The target is the bacterial ribonuclease VapC.

Target sequence: MNVVDTSGWLAYFAGEPNAKHFAPALQTPQELVVPTVTLYEVFKVVLRESSESAALQAVAAMQKGTVVDLSPKLALAASKLSLQHALPMADAIILATAQAFEATLWTQDAHFKGLDGVKYVVKK

Starting minibinder sequence: SAAEARLKDVVFKTLIFLAPYPDKYAKFLDIVQKYKGDSKKLAKETLAFLRQLHKEVPEKAAVQALIDELLQ

The two are predicted to dock like this:
């Protein structure tokens, strides 16, 4: 099972230098878990930087994975991770979701560097 | 510029479109990364790629829309 954070999705859709690192996880949607907060963040960024048409297409592609909403249990777990690791709210929710599914979290966001269950690549 | 904004949008939509085509995604990604910072060459290579893609995939109308946007 895989979770890709917002940074990895944007690298993939924008063709950033690290896009090839994220491609295997994103091209295996049957093993892909997508926290709803990641849909929010990707949609917002693509809407700002391109168009609503592109943002809707991006979110449609993301929904080929299994979308997971923020439950009360995940919200409490995310709060603890946020304090423990000094994570912003969205990052903590994504990590909590990955841990709940025993998924590998793929990211280029330095906030996750060195955390258990995280495959971090330096943003080039 | 309006042409650079169109190119950025077409490249983005093309990468999204190619998600079900891993080999075609990798091929187009190589083009995007090779010509990053050279809008004229990237536009030319993107157009050539899209015209070939139009021949290779069943979603003819979707690919034609990308070509039409690029040539606006």
């Amino acid at each position: 099972m895989n979770v890709v954070d917002t940074s990895g999705w944007l690298a993939y859709f924008a063709g950033e230098p690290n896009a090839k690192h994220f491609a295997p996880a994103l091209q295996t949607p049957q093993e892909l878990v997508v926290p709803t907060v990641t849909l929010y963040e990707v949609f917002k960024v693509v809407l700002r930087e391109s168009s609503e048409s592109a943002a809707l297409q991006a979110v449609a592609a993301m929904q080929k994975g299994t979308v997971v909403d923020l439950s009360p249990k995940l919200a409490l777990a995310a709060s603890k991770l946020s304090l423990q690791h000094a994570l912003p709210m969205a990052d903590a929710i994504i990590l909590a979701t990955a841990q709940a599914f025993e998924a590998t979290l793929w990211t280029q966001d330095a906030h996750f560097k060195g955390l258990d269950g995280v495959k971090y690549v330096v943003k080039k | 510029s309006a042409a650079e904004a169109r190119l950025k949008d077409v490249v983005f939509k093309t990468l999204i479109f190619l998600a079900p085509y891993p080999d075609k995604y990798a091929k187009f990604l190589d083009i995007v990364q090779k010509y990053k910072g050279d809008s004229k060459k990237l536009a030319k290579e993107t157009l050539a790629f899209l015209r070939q893609l139009h021949k290779e995939v069943p979603e003819k109308a979707a690919v034609q829309a990308l070509i039409d946007e690029l040539l606006q």

All structures and changes in binding described here are computed predictions, and none has been confirmed by measurement.

## Trial 1: I16V, E45K

With I16V and E45K, binding is expected to increase greatly over the starting design, and this variant becomes the baseline. In the binder's first helix, Val16 keeps isoleucine's contacts with target Phe13, Gln57 and Ala58. Binder Phe12 now also reaches target Ala54 and Ala58, perhaps because valine leaves more room. Position 45, in the third helix, makes no lasting contact before or after, but neither substitution can be credited alone.

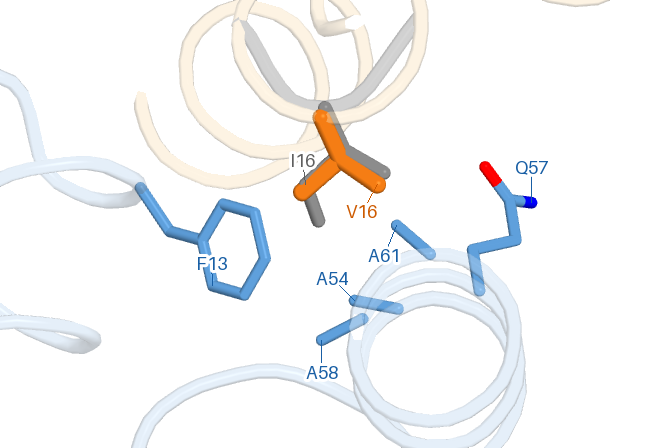
I16V beside target Phe13, Gln57 and Ala58, with the old side chain gray, the new one orange and target residues blue. Each close-up shows one of several predicted models, with close polar atoms joined by dashes; the description keeps to bonds found in a majority of the models.

## Trial 2: K13L, L29F, Q33L

Once K13L, L29F and Q33L are in the sequence, predicted affinity is much lower. Leu13 lies against target Ala54 and Gln57 but cannot form lysine's hydrogen bond to Ser53. In the binder's second helix, Phe29 loses leucine's contact with target Lys20, and Leu33 gives up a hydrogen bond to the target's Glu16 backbone. Removing these polar groups plausibly contributes, and the baseline stays.

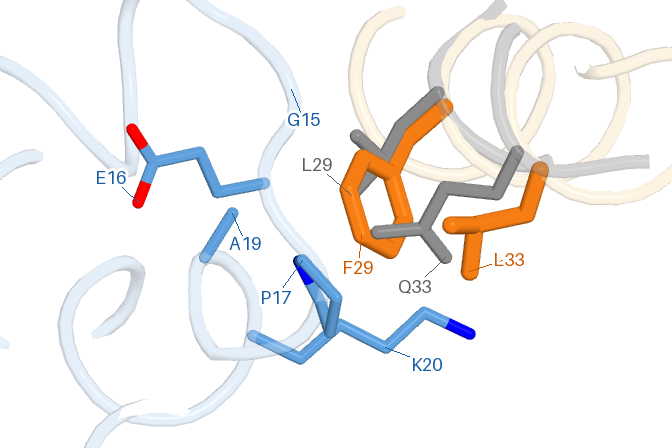
L29F and Q33L near target Gly15, Glu16, Ala19 and Lys20.

## Trial 3: K13Y, V16Y

With K13Y and V16Y in place, the binder is predicted to fall far short of the baseline. Previously, Lys13 hydrogen-bonds to target Ser53 and Val16 rests on target Phe13, Gln57 and Ala58. Neither tyrosine can be placed reliably, so crowding by two large rings is only a guess. Both are dropped.

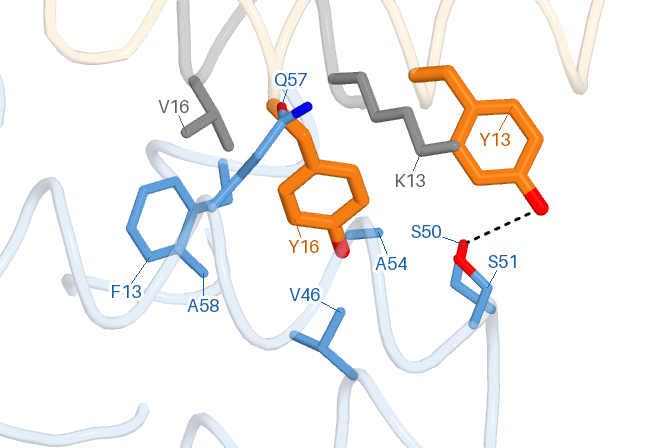
V16Y and K13Y with target Phe13, Ala54, Gln57 and Ala58.

## Trial 4: D9E, F12L, V16M

For D9E, F12L and V16M, the computed binding verdict is unfavorable. The longer Glu9 shifts its hydrogen bonds from target Ser50 and Ser51 to Ser51 and Ser53, while Met16 keeps valine's partners. Leu12 retains target Phe13 and Ala14 but loses Val46, Ala54 and Ala58. The reduced packing may outweigh hydrogen bonds gained elsewhere. The baseline stands.

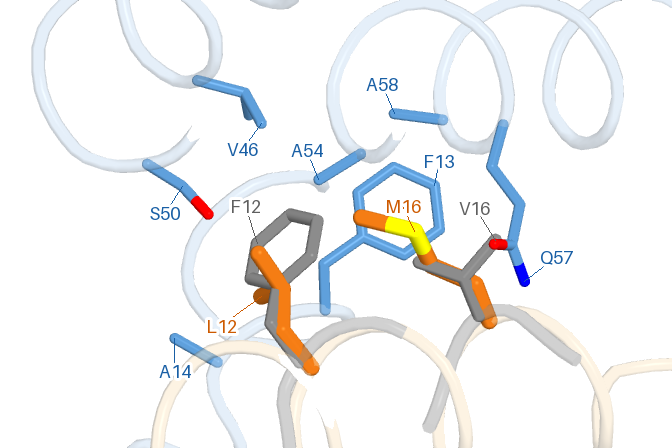
F12L and V16M near target Phe13, Ala14, Val46 and Ala58.

## Trial 5: F12E, Q33N

Against the target, the F12E and Q33N form is modelled to perform much worse than the baseline and is discarded. Glu12 exchanges phenylalanine's broad nonpolar packing for a hydrogen bond to target Ser50, probably a poor trade that leaves a charge beside a hydrophobic patch. The shorter Asn33 loses the bond to the target's Glu16 backbone and only grazes Gly15.

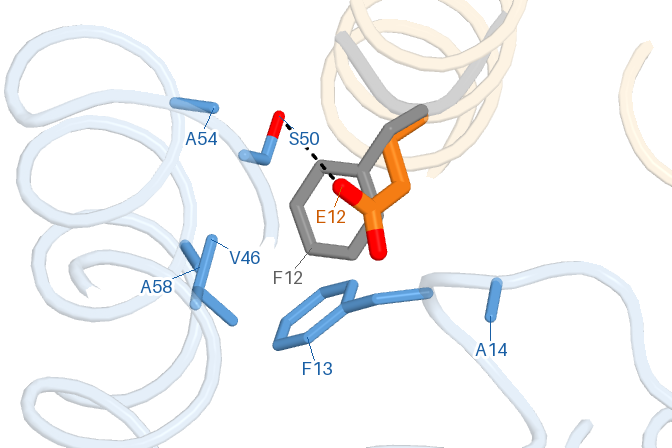
F12E beside target Phe13, Ala14, Val46 and Ser50.

## Trial 6: F12T, K24Y, L29N

Carrying F12T, K24Y and L29N, the modelled complex appears far less stable than the baseline. Thr12 only skims the patch that phenylalanine covers. Asn29 keeps target Gly15 but loses Ala19 and Lys20, and the salt bridge from binder Asp30 to Lys20 disappears. Position 24 stays off the interface. Thinner packing from both helices is a likely cause, and nothing is kept.

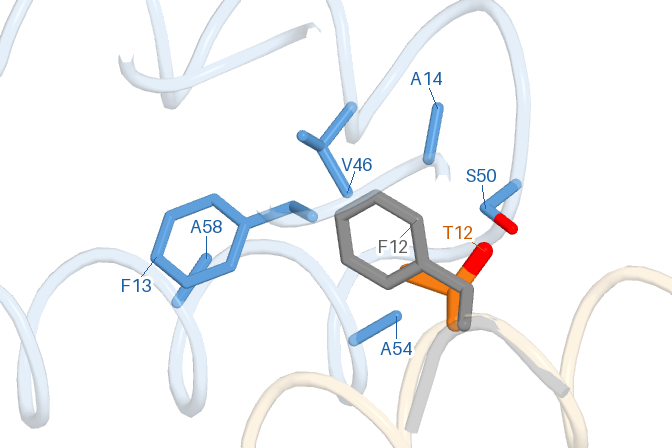
F12T with target Phe13, Val46, Ser50 and Ala54.

## Trial 7: F12Y, L15A, Y25F

With F12Y, L15A and Y25F, binding is expected to decrease, so the baseline holds. Tyr12 no longer reaches target Ala54 and Ala58, and the small Ala15 loses target Ala14. Lacking a hydroxyl, Phe25 cannot hydrogen-bond to the backbone of target Tyr12. Its added packing on target Ala19 and Ala23 seems insufficient compensation, and binder Asp30 also loses its salt bridge.

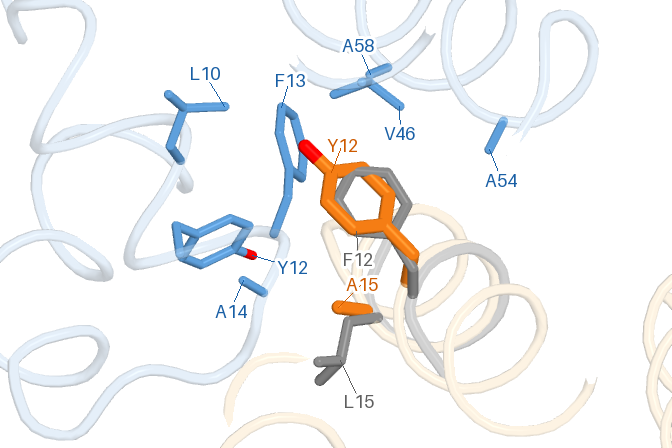
F12Y and L15A near target Phe13, Ala14 and Val46.

## Trial 8: F12M, D30R, Q33F

Once F12M, D30R and Q33F are introduced, computed affinity drops sharply, and the set is rejected. Met12 keeps target Phe13, Ala14 and Val46 but loses Ala54 and Ala58. Arg30 removes the salt bridge to target Lys20, and Phe33 replaces a backbone hydrogen bond with packing on the target's Gly15–Pro17 loop. The lost polar pairings may explain much of the drop.

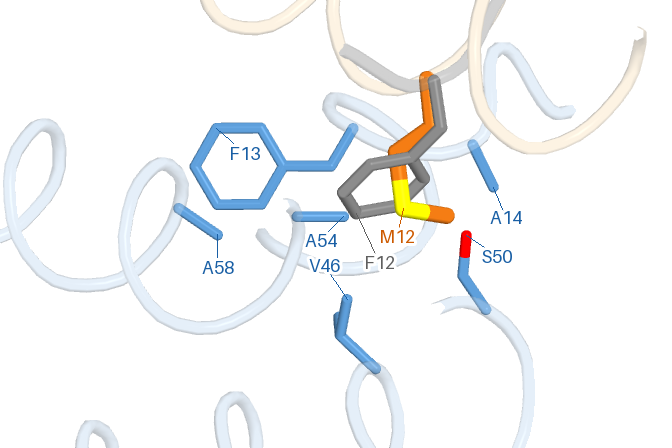
F12M beside target Phe13, Ala14 and Val46.

## Trial 9: V16I, A19Q, K24H

With V16I, A19Q and K24H in place, the binder is predicted to outperform the baseline and replaces it. Where binder Ala19 hardly meets the target, Gln19 hydrogen-bonds to the backbones of target Leu26 and Ala61 and rests against Ala61. Ile16 has valine's partners, and His24 makes no stable contact. The new amide is the likeliest contributor, though it is not tested alone. Isoleucine's return suggests that valine is not essential.

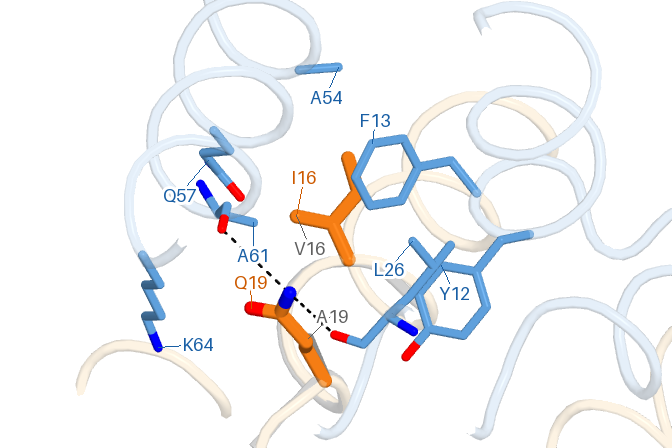
V16I and A19Q with target Phe13, Leu26, Gln57 and Ala61.

## Trial 10: D9Y, Y25F

Looking at D9Y and Y25F, the predicted binding verdict is strongly unfavorable. Tyr9 leans on target Ser50 without aspartate's hydrogen bonds to Ser50 and Ser51. Phe25 still touches target Tyr12 but loses the backbone bond. Binder Lys8 and Lys13 also lose hydrogen bonds, suggesting wider disruption along the target's Glu49–Ser53 stretch. Neither substitution is kept.

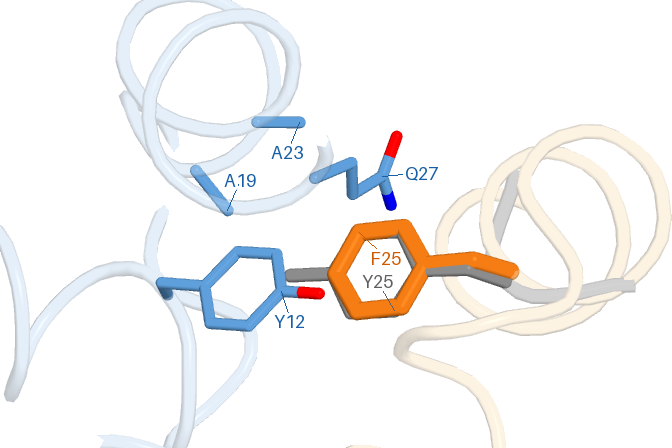
Y25F near target Tyr12, Ala19 and Ala23.

## Trial 11: F12M, L15M, Y25F

The F12M, L15M and Y25F form is computed to bind about on a par with the baseline, which stays. Met12 preserves phenylalanine's contacts, and Met15 holds target Phe13 while trading Ala14 for Gly15. Phe25 loses its hydrogen bond but gains target Ala23. Apparently neither the ring at 12 nor the hydroxyl at 25 is indispensable.

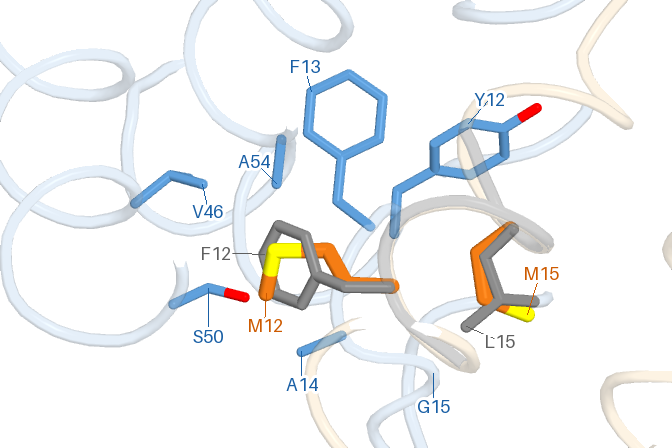
F12M and L15M beside target Phe13, Ala14, Gly15 and Val46.

## Trial 12: F12L, P20S, P22R

Carrying F12L, P20S and P22R, the predicted complex appears about as stable as the baseline. Leu12 keeps only target Phe13. Ser20, in a binder loop, gains a hydrogen bond to target Lys64, and Arg22 adds bonds to target Thr28 and the Gln27 backbone, which proline lacks. These gains may offset the lost packing. The baseline is unchanged.

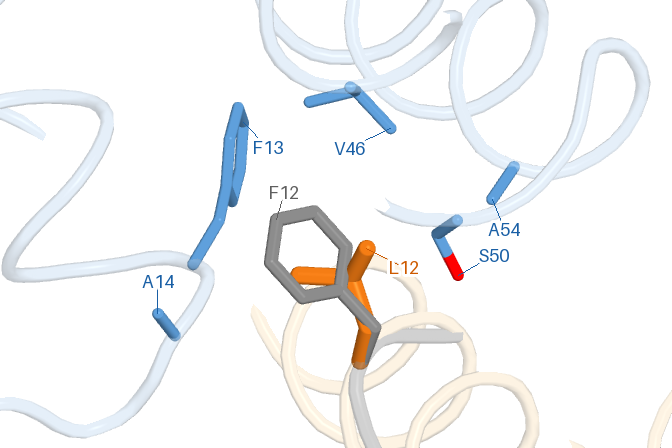
F12L with target Phe13, Ala14 and Val46.

## Trial 13: K13E, I16D

With K13E and I16D, binding is expected to weaken greatly, and both are discarded. Glu13 loses lysine's contacts with target Ser53 and Ala54 and merely brushes Gln57. Asp16 loses target Ala58 and sets a carboxylate against target Phe13, where shedding water is probably costly.

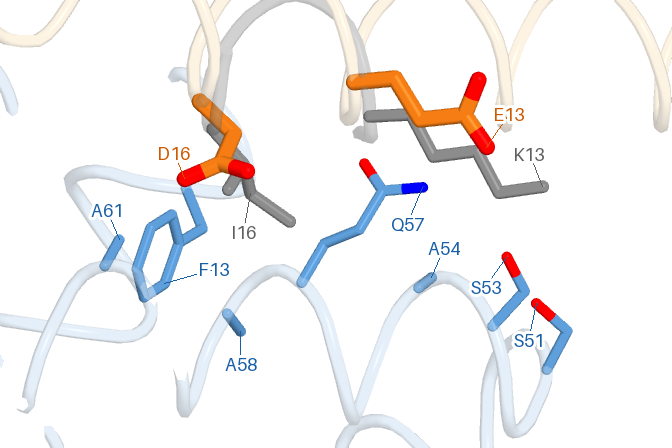
I16D and K13E near target Phe13, Ser53, Gln57 and Ala58.

## Trial 14: Y25F, L29M

Once Y25F and L29M are in the sequence, predicted affinity is far lower, so the baseline remains. Phe25 loses the bond to target Tyr12, this time without gaining Ala23, and Met29 loses target Lys20. Binder Gln19 also parts from target Ala61. Since Y25F is tolerated in trial 11, the accumulated losses seem a better explanation than the hydroxyl alone.

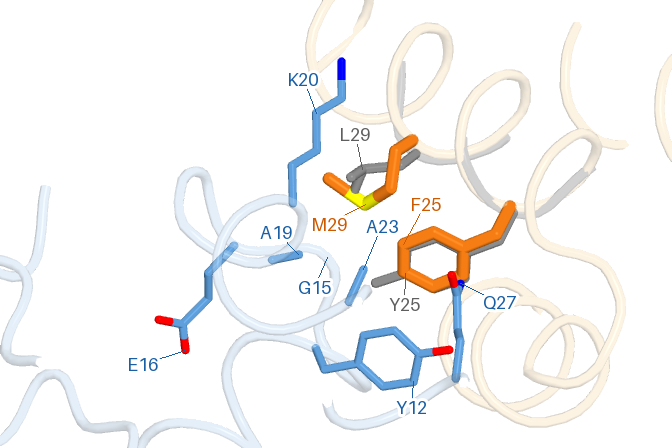
L29M and Y25F beside target Tyr12, Gly15, Ala19 and Lys20.

## Trial 15: I16L, P20K

With I16L and P20K in place, the binder is modelled to underperform the baseline by a wide margin. Leu16 meets the same residues as isoleucine, and binder Lys20, like proline, scarcely touches target Lys64. Binder Gln19 loses target Ala61 while gaining Tyr12, but the contacts do not clearly explain so large a drop. Neither is retained.

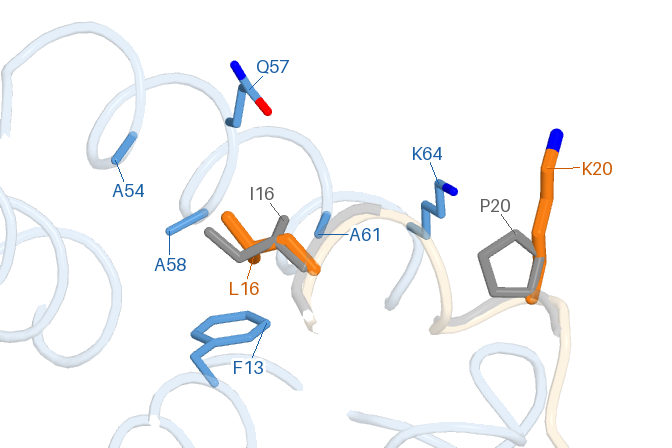
I16L and P20K with target Phe13, Gln57, Ala61 and Lys64.

## Trial 16: F12I, L15N, Q19N

For F12I, L15N and Q19N, the computed binding verdict is favorable, and all three are kept. Ile12 makes only glancing contact where phenylalanine packs. Asn15 loses target Ala14 but stays against Phe13 and adds a hydrogen bond to its backbone. Asn19 keeps the bond to target Leu26 and swaps Ala61 for Tyr12. Well-placed amides may more than repay the lighter packing, though no substitution is isolated.

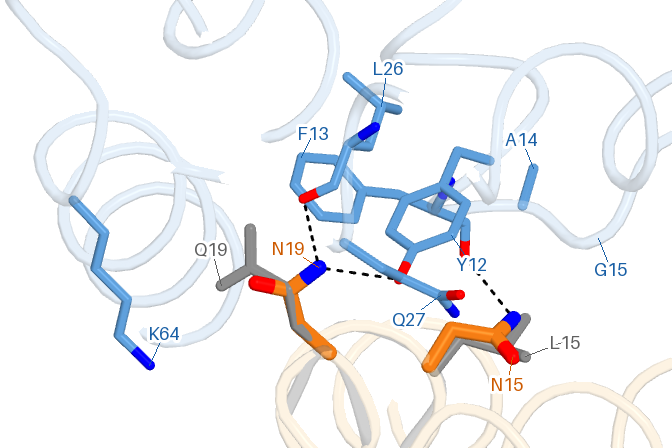
Q19N and L15N near target Tyr12, Phe13 and Leu26.

## Final design and target preferences

The best design comes from trial 16 and is predicted to bind far better than the start. It carries F12I, L15N, A19N, K24H and E45K.

Final sequence: SAAEARLKDVVIKTNIFLNPYPDHYAKFLDIVQKYKGDSKKLAKKTLAFLRQLHKEVPEKAAVQALIDELLQ

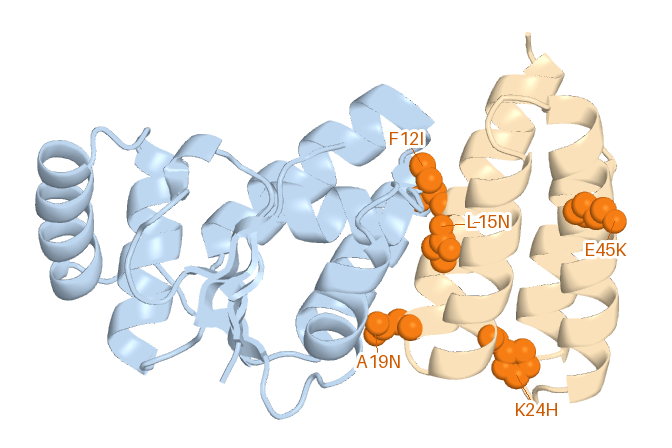
The final complex, with the target pale blue, the binder pale orange and side chains that differ from the start as orange spheres.

On the binder's first helix, the predictions favor compact packing surrounded by hydrogen bonds. Isoleucine or valine at 16 suits target Phe13, Gln57 and Ala58. Asparagine at 15 and an amide at 19 reach the target backbone at Phe13 and Leu26, while Lys8, Asp9 and Lys13 engage the target's Glu49–Ala54 stretch. Position 12 accepts several nonpolar side chains, depending on the accompanying substitutions.

On the second helix, they favor an aromatic ring at 25, preferably tyrosine, against target Tyr12, and leucine at 29 across target Gly15, Ala19 and Lys20. Binder Asp30 pairs with that lysine, and Gln33 bonds to the target's Glu16 backbone.

They argue against acids at 12, 13 or 16, paired tyrosines at 13 and 16, and removing the polar contacts at 9, 30 or 33. Each warning comes from combined substitutions, so the cost of any single change remains uncertain.